# Substitutions in a nanobody against a MaoC-like domain-containing protein

The target is a MaoC-like domain-containing protein from Chloroflexota.

Target sequence: MTIIKEIGDKLPELHKQVTQEQIERYAHASGDFNPIHLDPEFAKLSSFGRIVAHGMLILSFLSEMLTTSFGQSWLENGRLKVRFRSPVHPDDVVTAFGSVTKVTDTDKGHHVACVIGCRNQNGEVVISGEASLYPNSE

Starting nanobody, numbered sequentially along the chain: QVQLVESGGGLVQPGRSLRLSCAASGYDVSRYAMAWYRQAPGKQRELVASIFRTGLAAYADSVKGRFTISRDNGKNTVYLQMNSLKPEDTAVYYCNVIGRDYWGQGTQVTVSS

Co-folded model of the target and the binder:
């Protein structure tokens, strides 16, 4: 197994369509039943004007992309810092993306830092942030 | 004002079935998410089943395959079909507008030989 990430390398993108049923499955799994995610009449009266997906559901797409990119070491020692920029609505297509910005030799081995984010089908940034880890030495 | 009235509870032998009903007034059961919870003596209230606006139904692991949640929008009523009942299903069952503080008074289900 090759653990090679150089500055400028792009992580494989992840494309997800967000559906109301997926939002409902997440609500059940997480216990987050806030009506902003589930009740269109409540959401219509909110500042968003429409149902919004749970921020943590969308963040899970970044986690999936990072796990696909770095495998077990992401799960073991990954760090993630993000900001939520724009809402995601039912039927939006969300793309997770990222690229390596820094590789540093440390006492613990090679440290890799990435810029990462999610954008919707209109090119709007919905999540921006940074990820870092010590990939496998293999 | 939202009112939820549960009915259909009773004493039954293990392996039997019951159907619970939750009649709603002042609230449209198709609008949001509706749930059945249960509470055994000395235990915390636990989520048993939910039905969402899209029609998606979800269940606690302990009842999956035995219980079915459904609703009849024309009667503004939510149902819980409980098959293959076990003594551990003994509890007061409550319906609820999920994520909201709208509860019924509950209906007792007792499963005993």
């Amino acid at each position: 197994m090759t653990i090679i990430k150089e500055i400028g390398d792009k992580l494989p993108e992840l494309h997800k369509q967000v559906t109301q049923e997926q939002i409902e499955r997440y609500a059940h799994a997480s216990g987050d039943f806030n009506p902003i995610h589930l009740d269109p009449e409540f959401a219509k009266l909110s500042s968003f004007g429409r149902i919004v997906a749970h921020g943590m559901l969308i963040l899970s797409f970044l986690s999936e992309m990072l796990t696909t990119s770095f495998g077990q070491s992401w799960l073991e020692n990954g760090r993630l810092k993000v900001r939520f920029r724009s809402p995601v609505h039912p039927d939006d297509v969300v793309t997770a993306f990222g690229s390596v910005t820094k590789v540093t030799d440390t006492d613990k081995g090679h440290h890799v830092a990435c810029v990462i984010g999610c954008r919707n089908q209109n090119g709007e940034v919905v999540i921006s942030g940074e990820a870092s880890l010590y990939p496998n030495s293999e | 004002q939202v009112q939820l009235v549960e009915s259909g509870g009773g004493l039954v032998q293990p392996g039997r079935s019951l159907r619970l009903s939750c009649a709603a007034s002042g609230y449209d059961v198709s609008r949001y998410a509706m749930a059945w919870y249960r509470q055994a003596p000395g235990k915390q209230r636990e989520l048993v089943a939910s039905i969402f606006r899209t029609g998606l139904a979800a269940y606690a692991d302990s009842v999956k395959g035995r219980f079915t949640i459904s609703r009849d929008n024309g009667k503004n009523t939510v149902y819980l079909q409980m098959n293959s009942l076990k003594p551990e299903d003994t509890a007061v069952y409550y319906c609820n507008v999920i994520g909201r503080d709208y509860w019924g008074q509950g209906t007792q289900v007792t499963v005993s030989s």

All structures and binding effects described here are computed predictions, not measurements.

1. If A58Y is applied to the starting binder, predicted binding goes up. Alanine at this CDR2 position lies against H28 in a target helix, and tyrosine keeps that partner, probably covering more of the histidine with its broad ring. This mutant becomes the reference, the best design so far, on which further substitutions are made and judged.

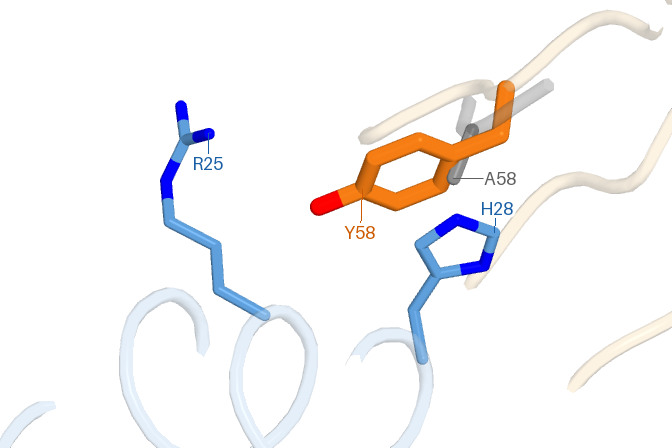
A58Y near target R25 and H28, with the old side chain gray, the new one orange and target residues blue. Dashes in these pictures mark polar contacts in a single prediction; a bond that most other predictions lack is treated as absent in the text.

2. The binder carrying Y32H/R100V falls far short of the reference in predicted binding. In CDR1, Y32 hydrogen-bonds to the backbone of target F33 and rests against P35, L38 and D39; histidine retains only D39. In CDR3, valine gives up the salt bridge from R100 to target D39. Either loss could be responsible, and neither substitution is kept.

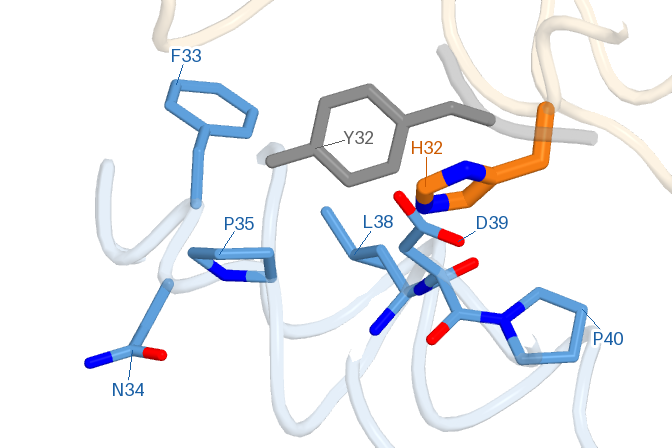
Y32H beside target F33, P35, L38 and D39.

3. If D101N is made, binding is likely to be comparable to that of the reference. Neither aspartate nor asparagine at this CDR3 position has a lasting contact with the target, so removing the charge seems to matter little. The reference is unchanged.

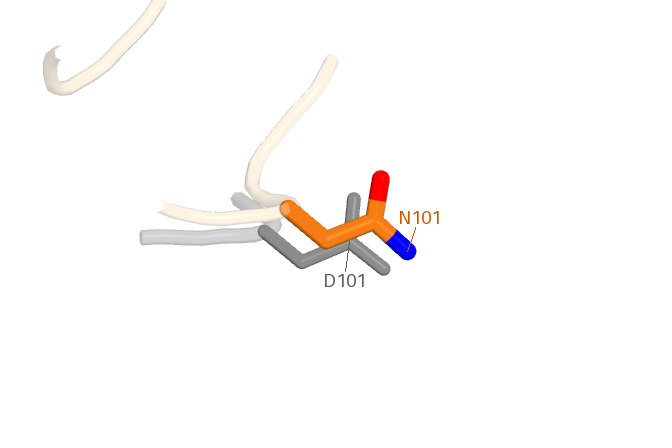
D101N, with no target residue close enough to draw.

4. For mutant R31E/Y58N, predicted affinity is far lower than for the reference. R31 in CDR1 lies against target D39 and E41, forming a salt bridge with D39. Glutamate, plausibly repelled by these acids, only grazes P40. N58 still meets target H28 but lacks a ring, and binder Y32 loses its hold on F33, P35 and L38. The two effects cannot be separated, and the mutant is discarded.

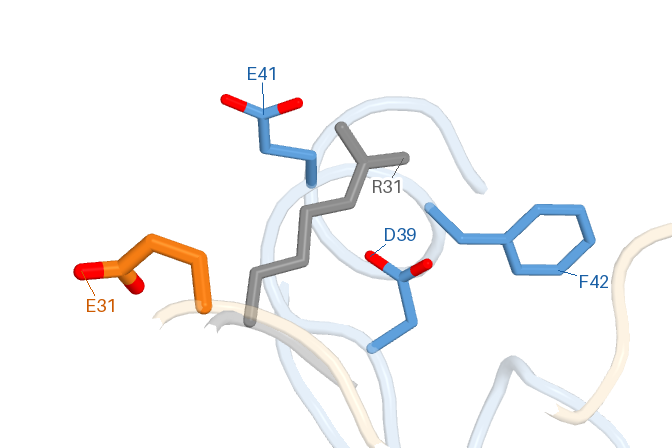
R31E near target D39, E41 and F42.

5. With R53W in place, the binder is predicted to underperform the reference by a wide margin. R53 in CDR2 packs against target Q20 and P40, whereas the mutant cannot be placed reliably on the target. A rigid, bulky indole may not fit where a flexible, positively charged chain does. Arginine stays.

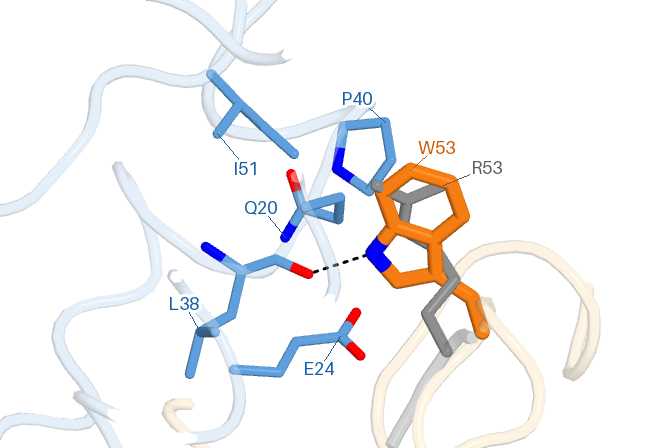
R53W among target Q20, E24, L38, P40 and I51.

6. Applying A57I/D101N raises predicted binding. Neither position touches the target steadily before or after, although binder R100 gains a contact with target P35. Since D101N alone was neutral, the benefit presumably comes from A57I in CDR2 or from the pairing; the contacts do not explain how. Both substitutions enter the reference.

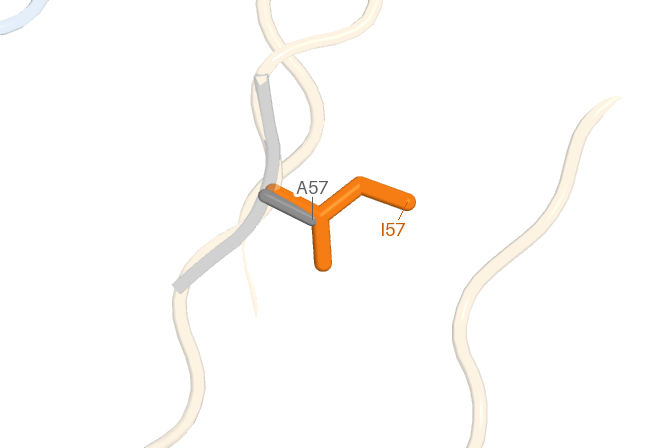
A57I, with no target residue close enough to draw.

7. The binder carrying R100Y matches the reference in predicted binding. Arginine packs on target P35 and forms a salt bridge with D39; tyrosine preserves the packing and hydrogen-bonds to D39 instead. A neutral donor of sufficient reach apparently serves as well as a positive charge. The reference keeps R100.

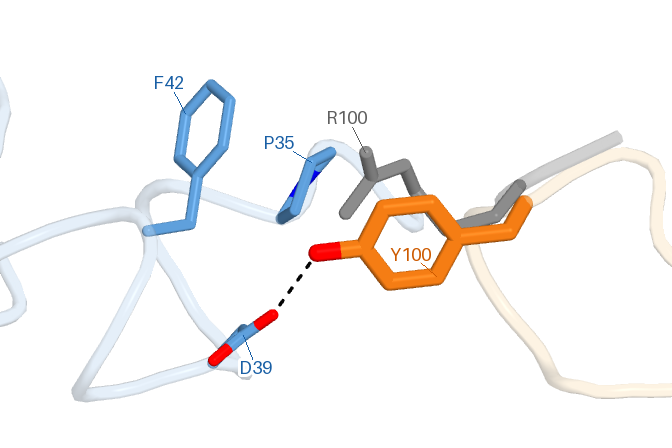
R100Y near target P35, D39 and F42.

8. If F52K/R53K is made, binding is likely to be much poorer. In the reference, F52 of CDR2 sits against target E24 and L38, and R53 against Q20 and P40. The mutant has no dependable pose. Lysine may replace the phenyl ring or the guanidinium group poorly, but the double change cannot tell us which. Both are rejected.

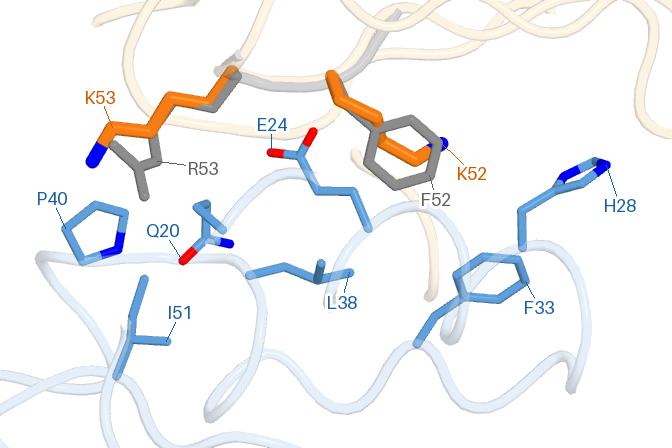
F52K/R53K laid onto the earlier design's pose, near target Q20, E24, L38 and P40.

9. For mutant Y32I, predicted affinity is similar to that of the reference. By this stage binder Y32 packs only against target D39, and isoleucine does the same. The aromatic ring and its hydroxyl therefore seem dispensable in this background. With no clear gain, the substitution is not adopted.

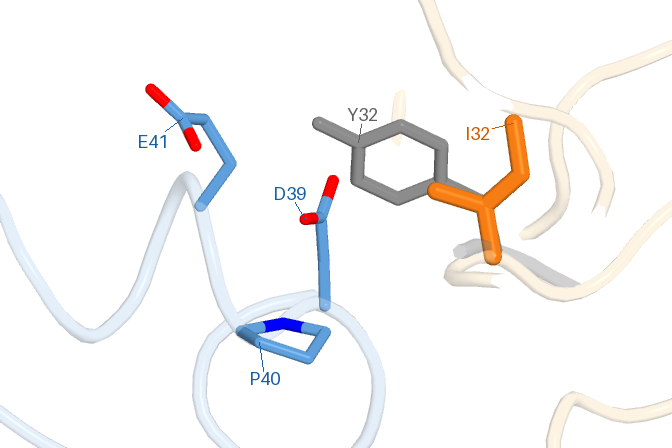
Y32I beside target D39, P40 and E41.

10. With R31P/Y58L in place, the binder is predicted to do far worse than the reference. Proline removes the salt bridge that R31 now makes with target E41 and may distort CDR1. L58 keeps target H28 and adds R25, while binder L47 reaches H28 and F33, and S50 hydrogen-bonds to H28. However, binder R53 leaves Q20, R100 leaves P35, and T54 loses its backbone hydrogen bond to E24. The new contacts evidently do not compensate, and the reference stands.

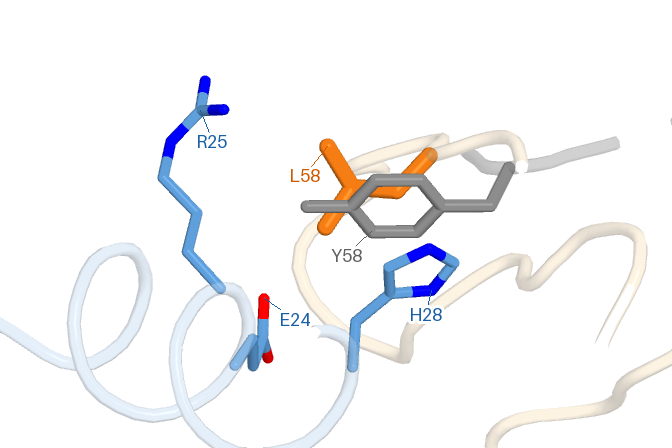
Y58L near target E24, R25 and H28.

11. If Y27E/Y32K is applied, predicted binding rises. K32 keeps the packing against target D39 and adds salt bridges to D39 and E41, as suits a cation facing an acidic patch. Y27, also in CDR1, only brushed D39, and E27 brings a like charge near both acids. The lysine is the more plausible source of the gain, though neither substitution is tested alone. This mutant becomes the reference.

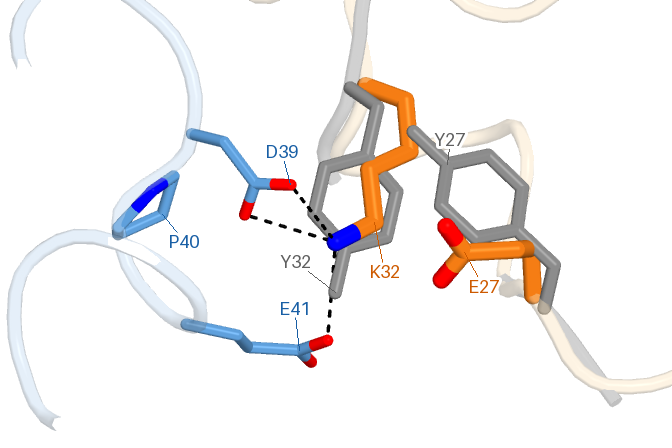
Y27E and Y32K near target D39, P40 and E41.

12. The binder carrying T54N/G99S is predicted to trail the reference badly. T54 in CDR2 packs against target Q20 and E24 and hydrogen-bonds to E24 through both backbone and side chain. G99 in CDR3 has only a glancing contact with target F33. No reliable pose emerges for the mutant. Asparagine may spoil the fit at E24, or serine may constrain CDR3; neither is retained.

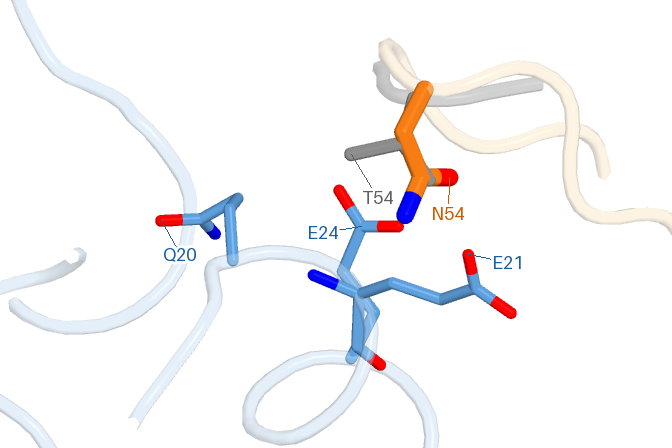
T54N laid onto the earlier design's pose, near target Q20, E21 and E24.

13. If F52M/L56I is made, binding is expected to be much weaker. M52 retains target E24 and L38 and adds H28, to which binder S50 also gains a hydrogen bond. In the same loop, L56 lies against target E24 and R25, whereas I56 meets E21 and R25. The contacts offer no clear explanation, although side-chain shape may matter beyond hydrophobicity. The reference is unchanged.

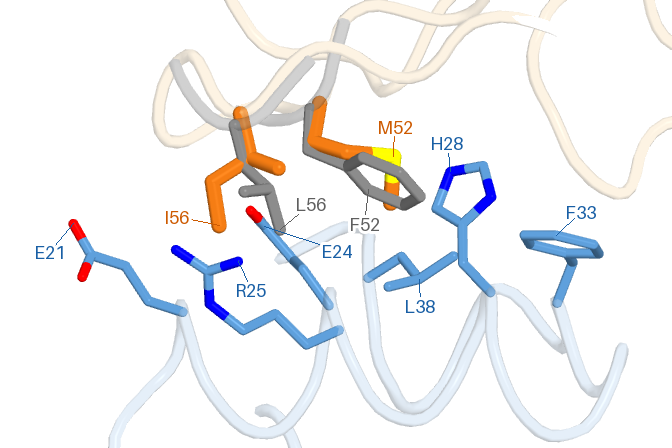
F52M and L56I near target E21, E24, R25, H28 and L38.

14. For mutant Y58D, predicted affinity is far below that of the reference. Aspartate still touches target H28, but binder R53 loses a backbone hydrogen bond to target E24. This single substitution supports the inference that a broad ring suits H28 better than a small charged group does. Tyrosine stays.

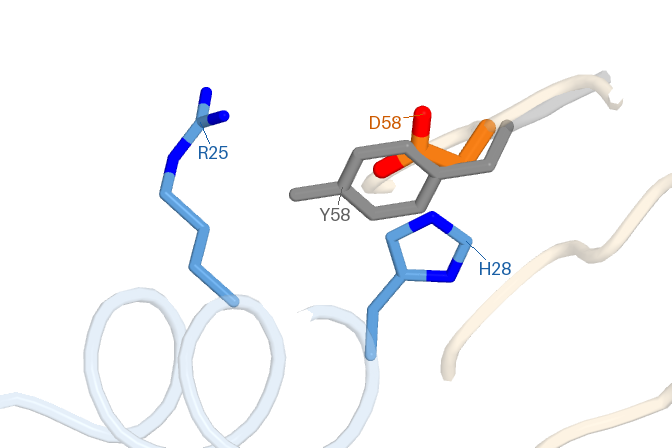
Y58D beside target R25 and H28.

15. With F52D in place, the binder is predicted to fall well behind the reference, and its pose becomes uncertain. Phenylalanine covers target E24 and L38. Aspartate would remove that nonpolar surface and put a negative charge beside E24, either of which could account for the result. Phenylalanine is retained.

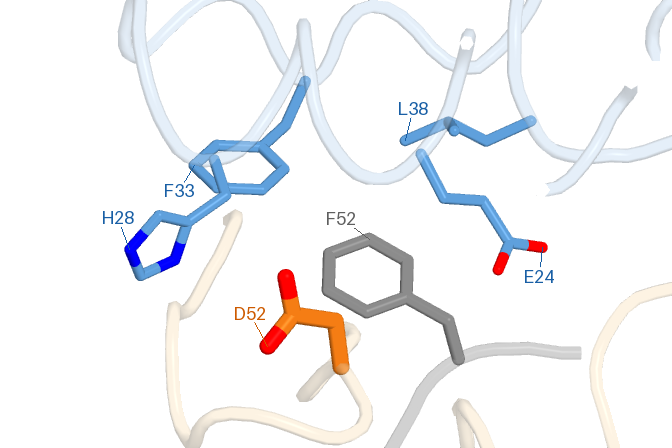
F52D near target E24, H28, F33 and L38.

16. Applying Y58R/R100V sharply lowers predicted binding. R58 still packs on target H28 but brings positive charge close to R25. Binder R100 now only skims target D39, and valine makes no steady contact. Meanwhile, binder K32 loses its packing on D39 and its salt bridge to E41, and E27 no longer lies near E41. Repulsion from R25 is a plausible cause, but R100V also appears in the much weaker mutant of paragraph 2. Neither substitution is kept.

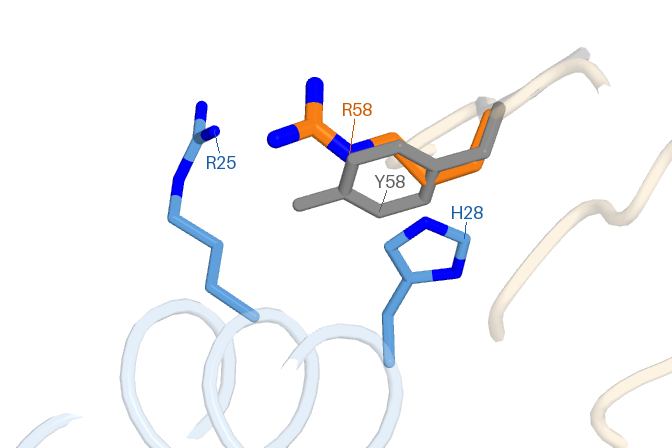
Y58R beside target R25 and H28.

The best design overall is the mutant from paragraph 11, which carries Y27E/Y32K/A57I/A58Y/D101N relative to the start. It is predicted to bind far better than the starting nanobody, and its interface is modelled with confidence.

Final sequence: QVQLVESGGGLVQPGRSLRLSCAASGEDVSRKAMAWYRQAPGKQRELVASIFRTGLIYYADSVKGRFTISRDNGKNTVYLQMNSLKPEDTAVYYCNVIGRNYWGQGTQVTVSS

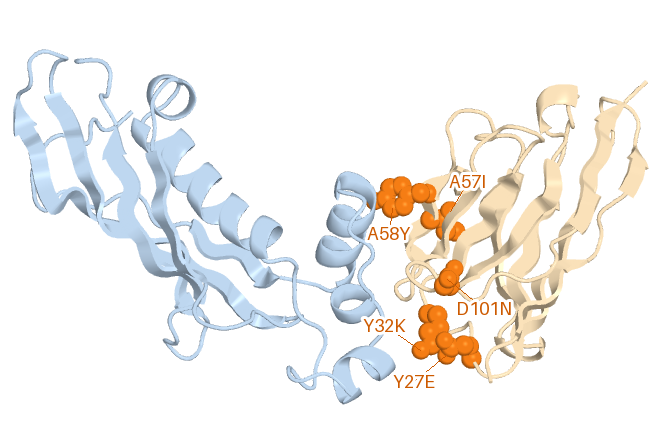
The final complex, with the target pale blue, the binder pale orange and side chains that differ from the start as orange spheres.

Against this target, the predictions favor an interface built mainly on CDR2. They prefer phenylalanine at binder position 52, against target E24 and L38; arginine at 53, packing on Q20 and P40 and hydrogen-bonding to Q20; and an aromatic tyrosine at 58, against H28. T54, hydrogen-bonded to target E24, and L56, against E24 and R25, also look worth preserving, though each is changed only alongside another residue.

Outside CDR2, the predictions favor a lysine at binder position 32 facing target D39 and E41, obtained here together with E27. Binder I98 rests on target F33 but is never varied, and position 100 accepts arginine or tyrosine. Isoleucine at 57 accompanies a predicted gain without a steady contact of its own.

The clearest substitutions to avoid are aspartate at binder position 52 or 58 and tryptophan at 53, each of which alone greatly weakens predicted binding. Replacing R31, or placing valine at 100 or arginine at 58, also looks unfavorable, although that evidence comes only from double mutants.